Changing a Two-Helix Minibinder Against a DUF4359 Domain-Containing Protein

The target is a DUF4359 domain-containing protein from Bacillaceae, and the binder is a minibinder of 65 residues.

Target sequence: MKKLMIIGALAIGLIISAQTNPSKGEFVTWAKDQLKSESKNKYVDFGIDLLGEKLISSVTTKQDYVFFSVYEVKALDKQIKVVGVFNHFIPISKK

Starting binder sequence: SALAFIRRKLEEIINRLRRKIRELEAEGSKEALEEAKILKFPLSLVEKLLEEVEEEEAAEEAAHN

Structure prediction before any mutation:
Amino acid sequence: MKKLMIIGALAIGLIISAQTNPSKGEFVTWAKDQLKSESKNKYVDFGIDLLGEKLISSVTTKQDYVFFSVYEVKALDKQIKVVGVFNHFIPISKK
Amino acid sequence: SALAFIRRKLEEIINRLRRKIRELEAEGSKEALEEAKILKFPLSLVEKLLEEVEEEEAAEEAAHN
């Protein structure tokens, strides 16, 4: 029983999943933080803060699957894929 | 109402799913067509949930006067 409770739980769960599908802007912020964590220079950090958003965004494509997204970053013969789901980013490998 | 909010969110999700399926089918690669087929399952589920929510919304309206 209760069909209404199951319907409600499924509907709420799917709505939350769709609403926590990160945006491309959130991905760019996450990616900048990843680059800054590898940086050893305050001038590089400042450059990342200043220009990183546009650079990362220009080489990143987002495939939106409604409940999650896949971000593909293509730069200089490298391809990196990251899954965005529940406000999290999980790197996956593809060559 | 809470039902109206849920209905609107489910409608948004349906529209997004339909748009993505159309994009994938237009792309036409084997991978894209398989992805479109997979997305049709959650689309059907959300469409069914929307029907149930609309039935409850109608029942609530009738009970309100």

The structures and binding effects described here are all computed from structure-based predictions; none has been measured.

Round 1 changes four neighbouring residues on the binder's second helix: Lys37Ser/Ile38Val/Leu39Asn/Pro42Asn. In the starting design the first three have no lasting contact with the target, and Pro42 only grazes target Phe67, in a loop. Predicted affinity is higher, and all four changes are carried forward. Asn39 now hydrogen-bonds to the backbone of target Asp64 and lies against target Tyr65, while Asn42 hydrogen-bonds to the backbone of Tyr65 and rests on Phe67. Val38 also meets Tyr65; Ser37 touches nothing. A likely reason is that the asparagine amides can pair with exposed target backbone, which leucine and proline side chains cannot, though the four changes are not separated.

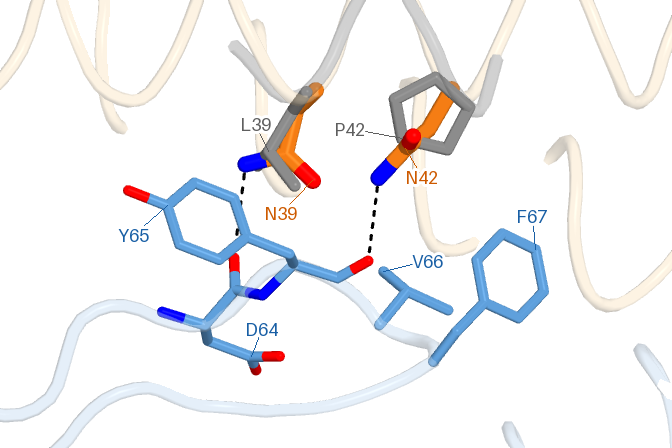
Leu39Asn and Pro42Asn, with the old binder laid onto the new pose: old side chains in gray, new ones in orange, and target residues Asp64, Tyr65, Val66 and Phe67 in blue. Here and below, any dashes link polar atoms that lie close in one sampled model; only those that persist from model to model count as bonds in the text.

Round 2 makes the change Ala2Pro/Lys20Ile/Leu49Thr. Ala2, near the start of helix 1, is free of the target. Lys20, further along that helix, has only a marginal contact with target Asp64. Leu49, on helix 2, sits against Ile7, Leu10 and Ala11 of the target's helix. The new design ranks higher and becomes the best design so far. Ile20 now packs against Asp64, and Thr49 trades Ile7 for Leu14 while keeping Leu10 and Ala11. The smaller threonine may fit closely against this helix, but the contacts do not show which change brings the gain.

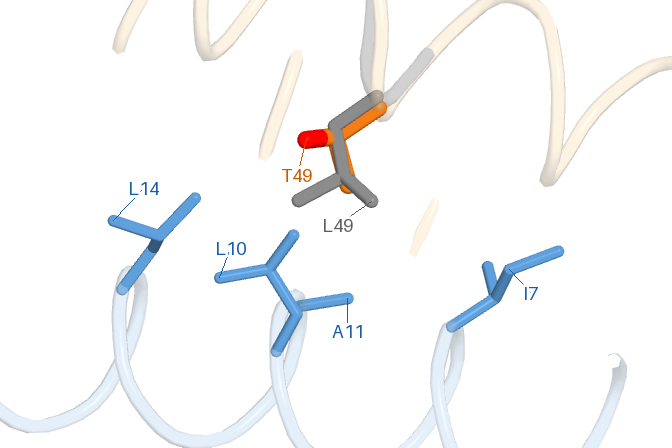
Leu49Thr beside target residues Ile7, Leu10, Ala11 and Leu14.

Round 3 tries Ile13Leu/Leu17Met/Glu35Asp. On helix 1, Ile13 packs on target Ile15, Ala18 and Phe67, and Leu17 on Val66. On helix 2, Glu35 lies along Gln63 and Tyr65 and hydrogen-bonds to the backbone of Asp64. The variant is expected to be a much weaker binder, so the best design so far stands. Leu13 loses Phe67, which Met17 picks up. Asp35 bonds to Tyr65 instead, giving up Gln63 and the backbone of Asp64, and the unchanged Asn39 loses its own bond there. Aspartate keeps the charge but is shorter, which may explain the lost reach; the share of each change is unknown.

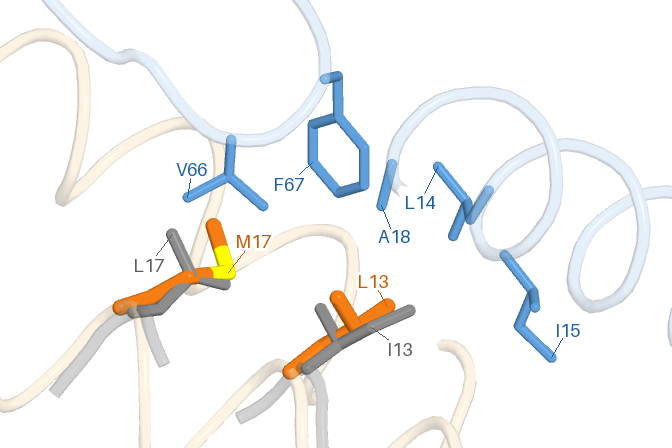
Ile13Leu and Leu17Met, with target residues Leu14, Ile15, Ala18, Val66 and Phe67.

Round 4 combines Leu24Gly/Glu47Gln/Glu52Leu. Leu24, near the end of helix 1, and Glu47, on helix 2, have no lasting target contact, while Glu52 packs on target Ile7. By the score the variant is level with the best design so far, which is kept. Gly24 and Gln47 remain clear of the target, and Leu52 still covers Ile7. Leucine suits a greasy neighbour such as isoleucine, yet here it adds no new contact, in keeping with the unchanged ranking.

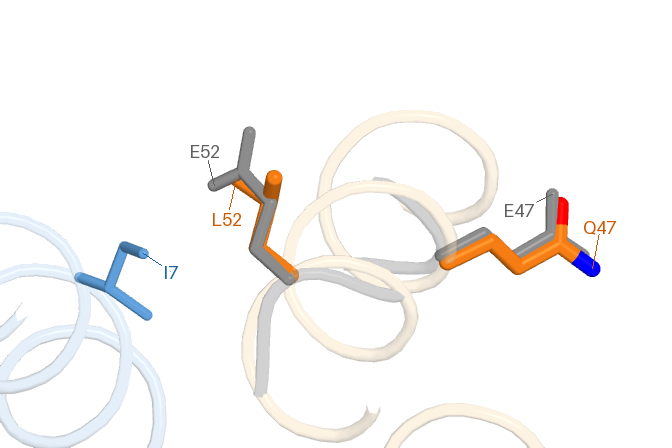
Glu52Leu and Glu47Gln, with target residue Ile7.

Round 5 makes the change Arg16Tyr/Leu17Thr/Asn42Asp. Arg16, midway along helix 1, forms a salt bridge with target Asp64 and packs on Val66. Leu17 also meets Val66, and Asn42 bonds to the backbone of Tyr65 and touches Phe67. Predicted affinity is about the same, and the changes are not carried forward. Tyr16 hydrogen-bonds to Asp64 but leaves Val66; Thr17 keeps Val66; Asp42 keeps Phe67 but not the backbone bond. Tyrosine's hydroxyl can preserve a polar link to Asp64 without a positive charge, which may help offset the losses.

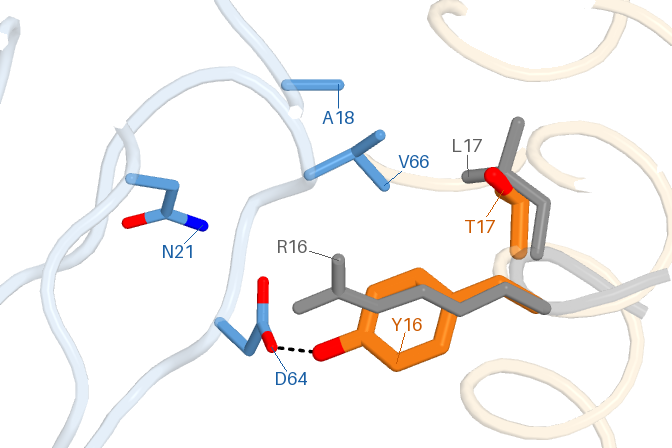
Arg16Tyr and Leu17Thr, with target residues Ala18, Asn21, Asp64 and Val66.

Round 6 tests Lys9Tyr/Arg16Leu/Glu56Phe. Lys9, on helix 1, packs on target Ile15; Arg16 holds its salt bridge with Asp64; Glu56, far along helix 2, packs on Leu4. By the model, this variant is far less likely to bind, and the best design so far is retained. The binder is no longer placed with confidence, so its new contacts cannot be read. Leucine cannot replace arginine's charge beside Asp64, which may contribute, but the other two changes could matter as much.

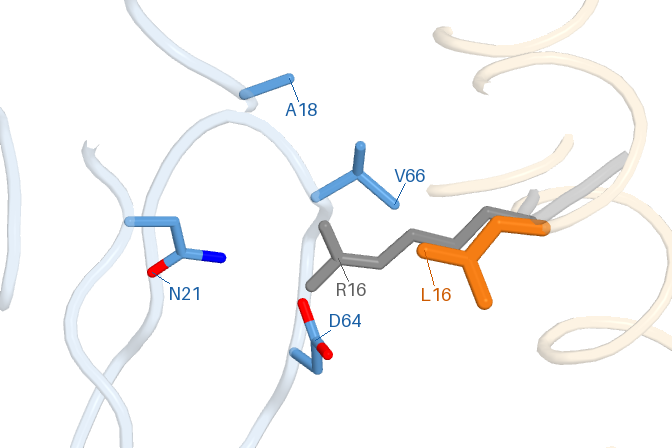
Arg16Leu laid onto the earlier design's pose, with target residues Ala18, Asn21, Asp64 and Val66.

Round 7 makes the change Ile6Met/Arg16Val/Glu35Asn/Thr49Tyr. Ile6, on helix 1, lightly brushes target Ala11, Ile12 and Ile15. Arg16 pairs with Asp64, Glu35 bonds to that residue's backbone, and Thr49 packs on Leu10, Ala11 and Leu14. The variant ranks far lower and is dropped. Its predicted placement is too uncertain to assign contacts. Valine and asparagine both remove charge from the binder's side of the interface, a plausible cost, though four joined changes leave the cause open.

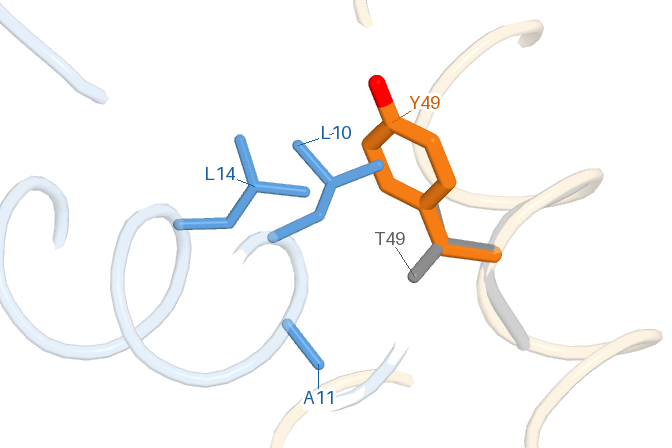
Thr49Tyr laid onto the earlier design's pose, with target residues Leu10, Ala11 and Leu14.

Round 8 combines Leu10Met/Arg16Met/Val46Ile/Val53Glu. Leu10 packs on target Ile15 and Arg16 bridges to Asp64, both from helix 1. On helix 2, Val46 packs on Phe67, and Val53 has a faint contact with Ile7 and Ala11. The result is far inferior by the score, and the best design so far is unchanged. Again no dependable arrangement emerges. Methionine lacks the charge to pair with Asp64, and Glu53 would bring charge near greasy Ile7 and Ala11; either may hurt.

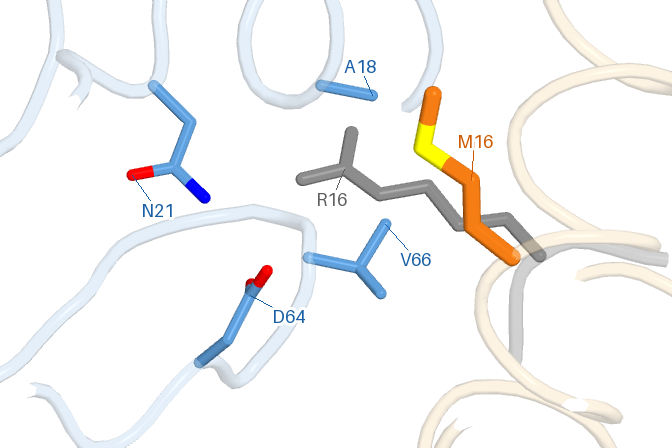
Arg16Met laid onto the earlier design's pose, with target residues Ala18, Asn21, Asp64 and Val66.

Round 9 tries Val38Ile/Asn42Ile/Thr49Phe, all on helix 2. Val38 packs on target Tyr65, Asn42 bonds to the backbone of Tyr65 and rests on Phe67, and Thr49 lies on Leu10, Ala11 and Leu14. The variant is expected to bind about as well as the best design so far, which stays in place. Ile38 keeps Tyr65; Ile42 packs on Tyr65 and Phe67 without the hydrogen bond; Phe49 adds Ile7 to its earlier partners. Elsewhere, Leu10 and Ile13 lose Ile15, while Glu56 gains a salt bridge with target Lys3. The added greasy contact may roughly balance what is lost.

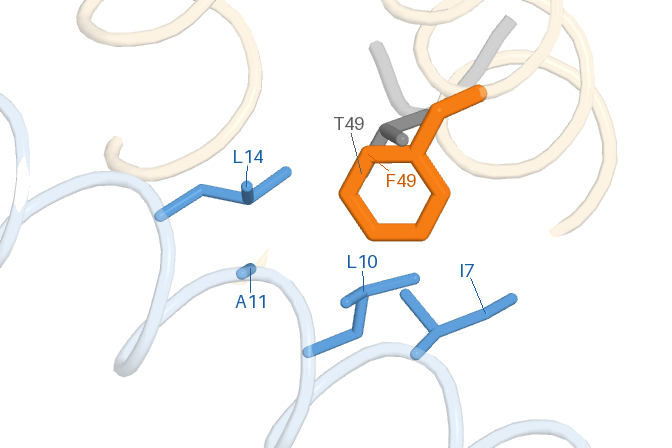
Thr49Phe, with target residues Ile7, Leu10, Ala11 and Leu14.

Round 10 makes the change Val38Phe/Asn39His/Thr49Tyr. Val38 and Asn39 both pack on target Tyr65, and Asn39 also bonds to the backbone of Asp64. Thr49 sits on Leu10, Ala11 and Leu14. Predicted affinity is far lower, and none of the changes is kept. The model gives no trustworthy pose. All three side chains are bulkier than those they replace and may crowd the interface, but the round cannot say which one matters.

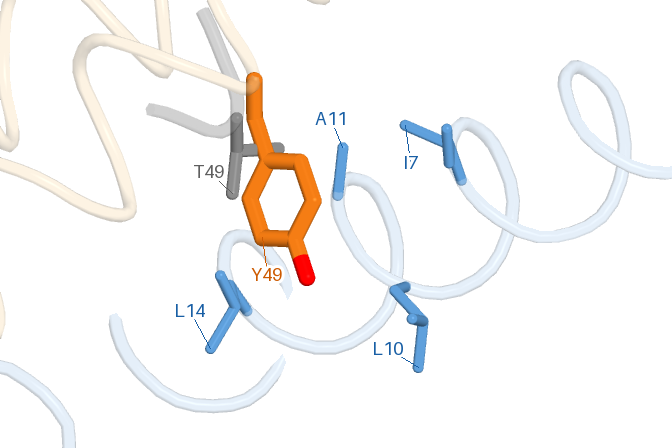
Thr49Tyr, with target residues Ile7, Leu10, Ala11 and Leu14.

Round 11 tests Ile6Asp/Leu17Trp/Thr49Val. Ile6 skims target Ala11, Ile12 and Ile15; Leu17 packs on Val66; Thr49 covers Leu10, Ala11 and Leu14. The variant is expected to be a much weaker binder, leaving the best design so far as it was. Its contacts cannot be read reliably. Asp6 would put a charge beside greasy target residues, a likely penalty, whereas valine is close to threonine in size; the individual effects remain unresolved.

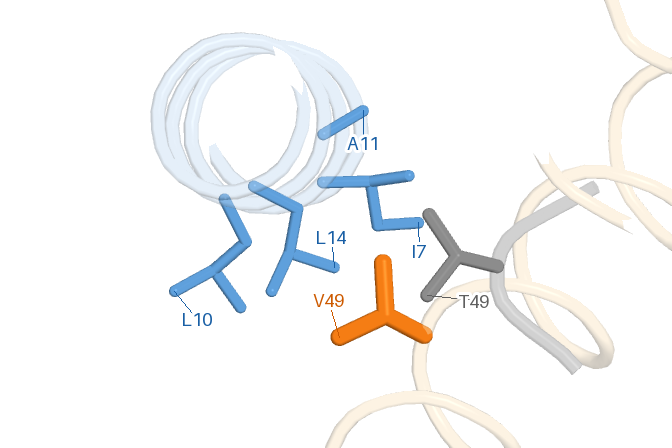
Thr49Val, with target residues Ile7, Leu10, Ala11 and Leu14.

Round 12 combines Pro2Glu/Glu11Asn/Asn39Leu. Pro2 and Glu11, both on helix 1, stay away from the target, while Asn39 bonds to the backbone of Asp64 and packs on Tyr65. This variant ranks far below the best design so far and is set aside. Glu2 and Asn11 still touch nothing. Leu39 keeps Tyr65 but loses the backbone bond, and Glu35 loses its bond to the same stretch. Leucine's side chain cannot hydrogen-bond, so the contacts point towards position 39, without proving that it alone is responsible.

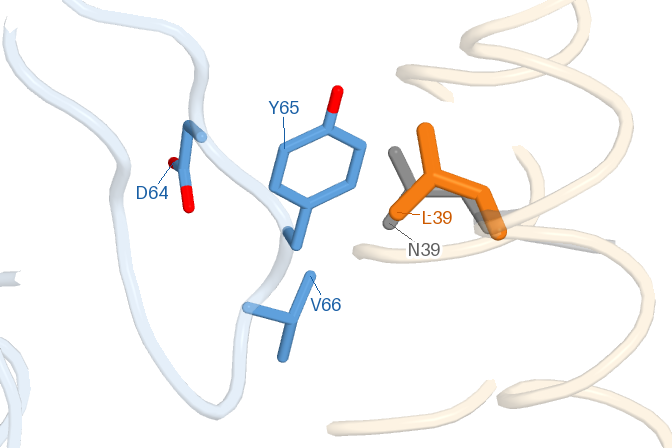
Asn39Leu, with target residues Asp64, Tyr65 and Val66.

Round 13 makes the change Ile20Ala/Asn42Ser/Leu45Met. Ile20 packs on target Asp64, Asn42 bonds to the backbone of Tyr65 and rests on Phe67, and Leu45, on helix 2, has a slender contact with Leu14. By the model the variant is less likely to bind, and it is not carried forward. Ala20 no longer reaches the target, Ser42 keeps only a trace of Phe67, and Met45 is much as Leu45 was. The unchanged Asn39 also loses Asp64 and Tyr65. The smaller alanine and serine may simply cover less of the target.

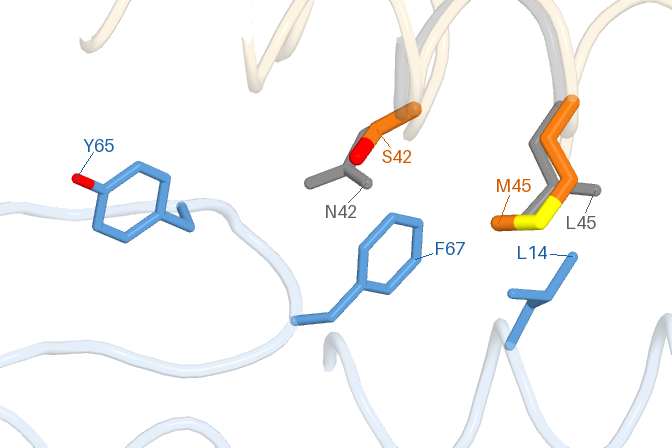
Asn42Ser and Leu45Met, with target residues Leu14, Tyr65 and Phe67.

Round 14 tries Leu10Ile/Asn39Tyr/Glu56Leu. Leu10 packs on target Ile15, Asn39 bonds to the backbone of Asp64 and lies on Tyr65, and Glu56 packs on Leu4. The outcome is far inferior by the score, so the best design so far remains. No pose is predicted with confidence. Tyrosine is much larger than asparagine and may not fit at position 39, but the accompanying changes prevent a firm assignment.

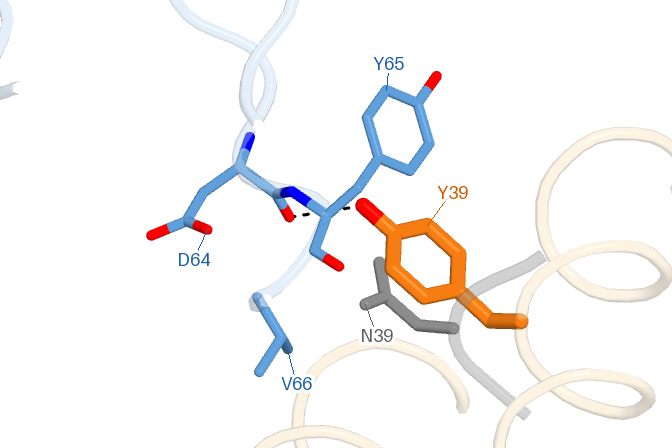
Asn39Tyr, with target residues Asp64, Tyr65 and Val66.

Round 15 combines Ile6Val/Glu35Leu/Asn42Phe/Val46Ile. Ile6 has its light contact with the target's helix. Glu35 packs on Gln63 and Tyr65 and bonds to the backbone of Asp64, Asn42 bonds to the backbone of Tyr65, and Val46 packs on Phe67. Predicted affinity is far lower, and the changes are discarded. The binder's position is left unsettled. Leu35 and Phe42 both give up side chains that hydrogen-bond to the target, which may be part of the cost.

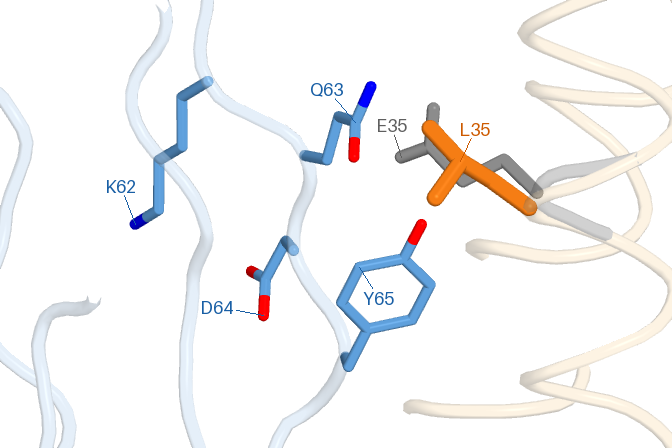
Glu35Leu laid onto the earlier design's pose, with target residues Lys62, Gln63, Asp64 and Tyr65.

Round 16 tests Lys9Met/Leu10Asn/Val38Thr. Lys9 and Leu10 both pack on target Ile15, and Val38 packs on Tyr65. The variant ranks far lower than the best design so far, which is kept. The model finds no clear binding arrangement. Asn10 would set a polar side chain against greasy Ile15, a plausible weakness, though the changes are not tested singly.

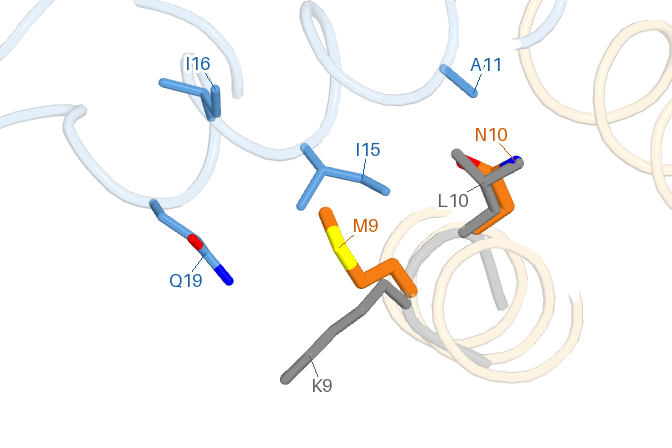
Leu10Asn and Lys9Met laid onto the earlier design's pose, with target residues Ala11, Ile15, Ile16 and Gln19.

The overall best is the design from round 2, which carries the changes of rounds 1 and 2 and is predicted to be a far stronger binder than the starting design.

Final binder sequence: SPLAFIRRKLEEIINRLRRIIRELEAEGSKEALEEASVNKFNLSLVEKTLEEVEEEEAAEEAAHN

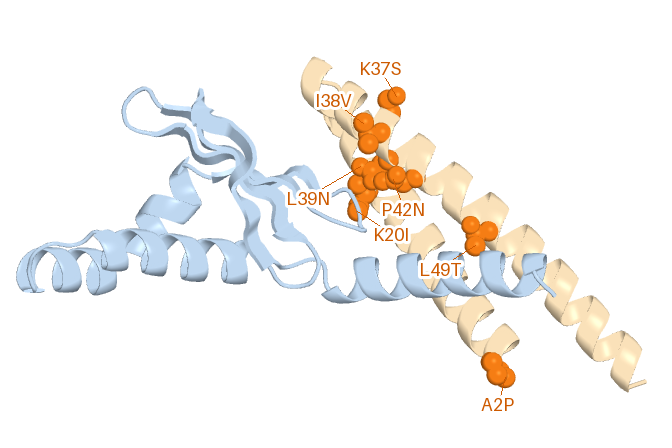
The whole final complex, with the target in pale blue, the binder in pale orange, and the side chains that differ from the start as orange spheres.

Taken together, the predictions favor a binder that joins greasy packing on the target's helix to polar contacts along Asp64, Tyr65 and Phe67. Binder positions 10 and 13 meet Ile15, and the predictions favor keeping leucine and isoleucine there. Position 49 lies over Leu10, Ala11 and Leu14: threonine is in the best design and phenylalanine holds level, while both rounds with tyrosine fare far worse, so size alone does not explain the pattern.

At position 16, a side chain that can make a polar link to Asp64 looks valuable. Arginine does so with charge and tyrosine without it, whereas every round with leucine, valine or methionine there falls far behind. Position 35 favors glutamate over the aspartate, asparagine and leucine tried. Position 39 favors asparagine, which reaches the backbone of Asp64; leucine, histidine and tyrosine all appear in much weaker variants. Position 42 is more forgiving, since aspartate and isoleucine hold level with asparagine, but serine and phenylalanine appear in rounds that lose ground. At position 38, valine or isoleucine suits Tyr65 better than the phenylalanine or threonine tried, and at position 20 isoleucine covers Asp64 where alanine does not.

The things to avoid are losing the polar link to Asp64, giving up the hydrogen bonds to the target's backbone, and placing charge against its greasy helix. Most of these lessons come from changes made together, so they are best treated as leads to test one at a time.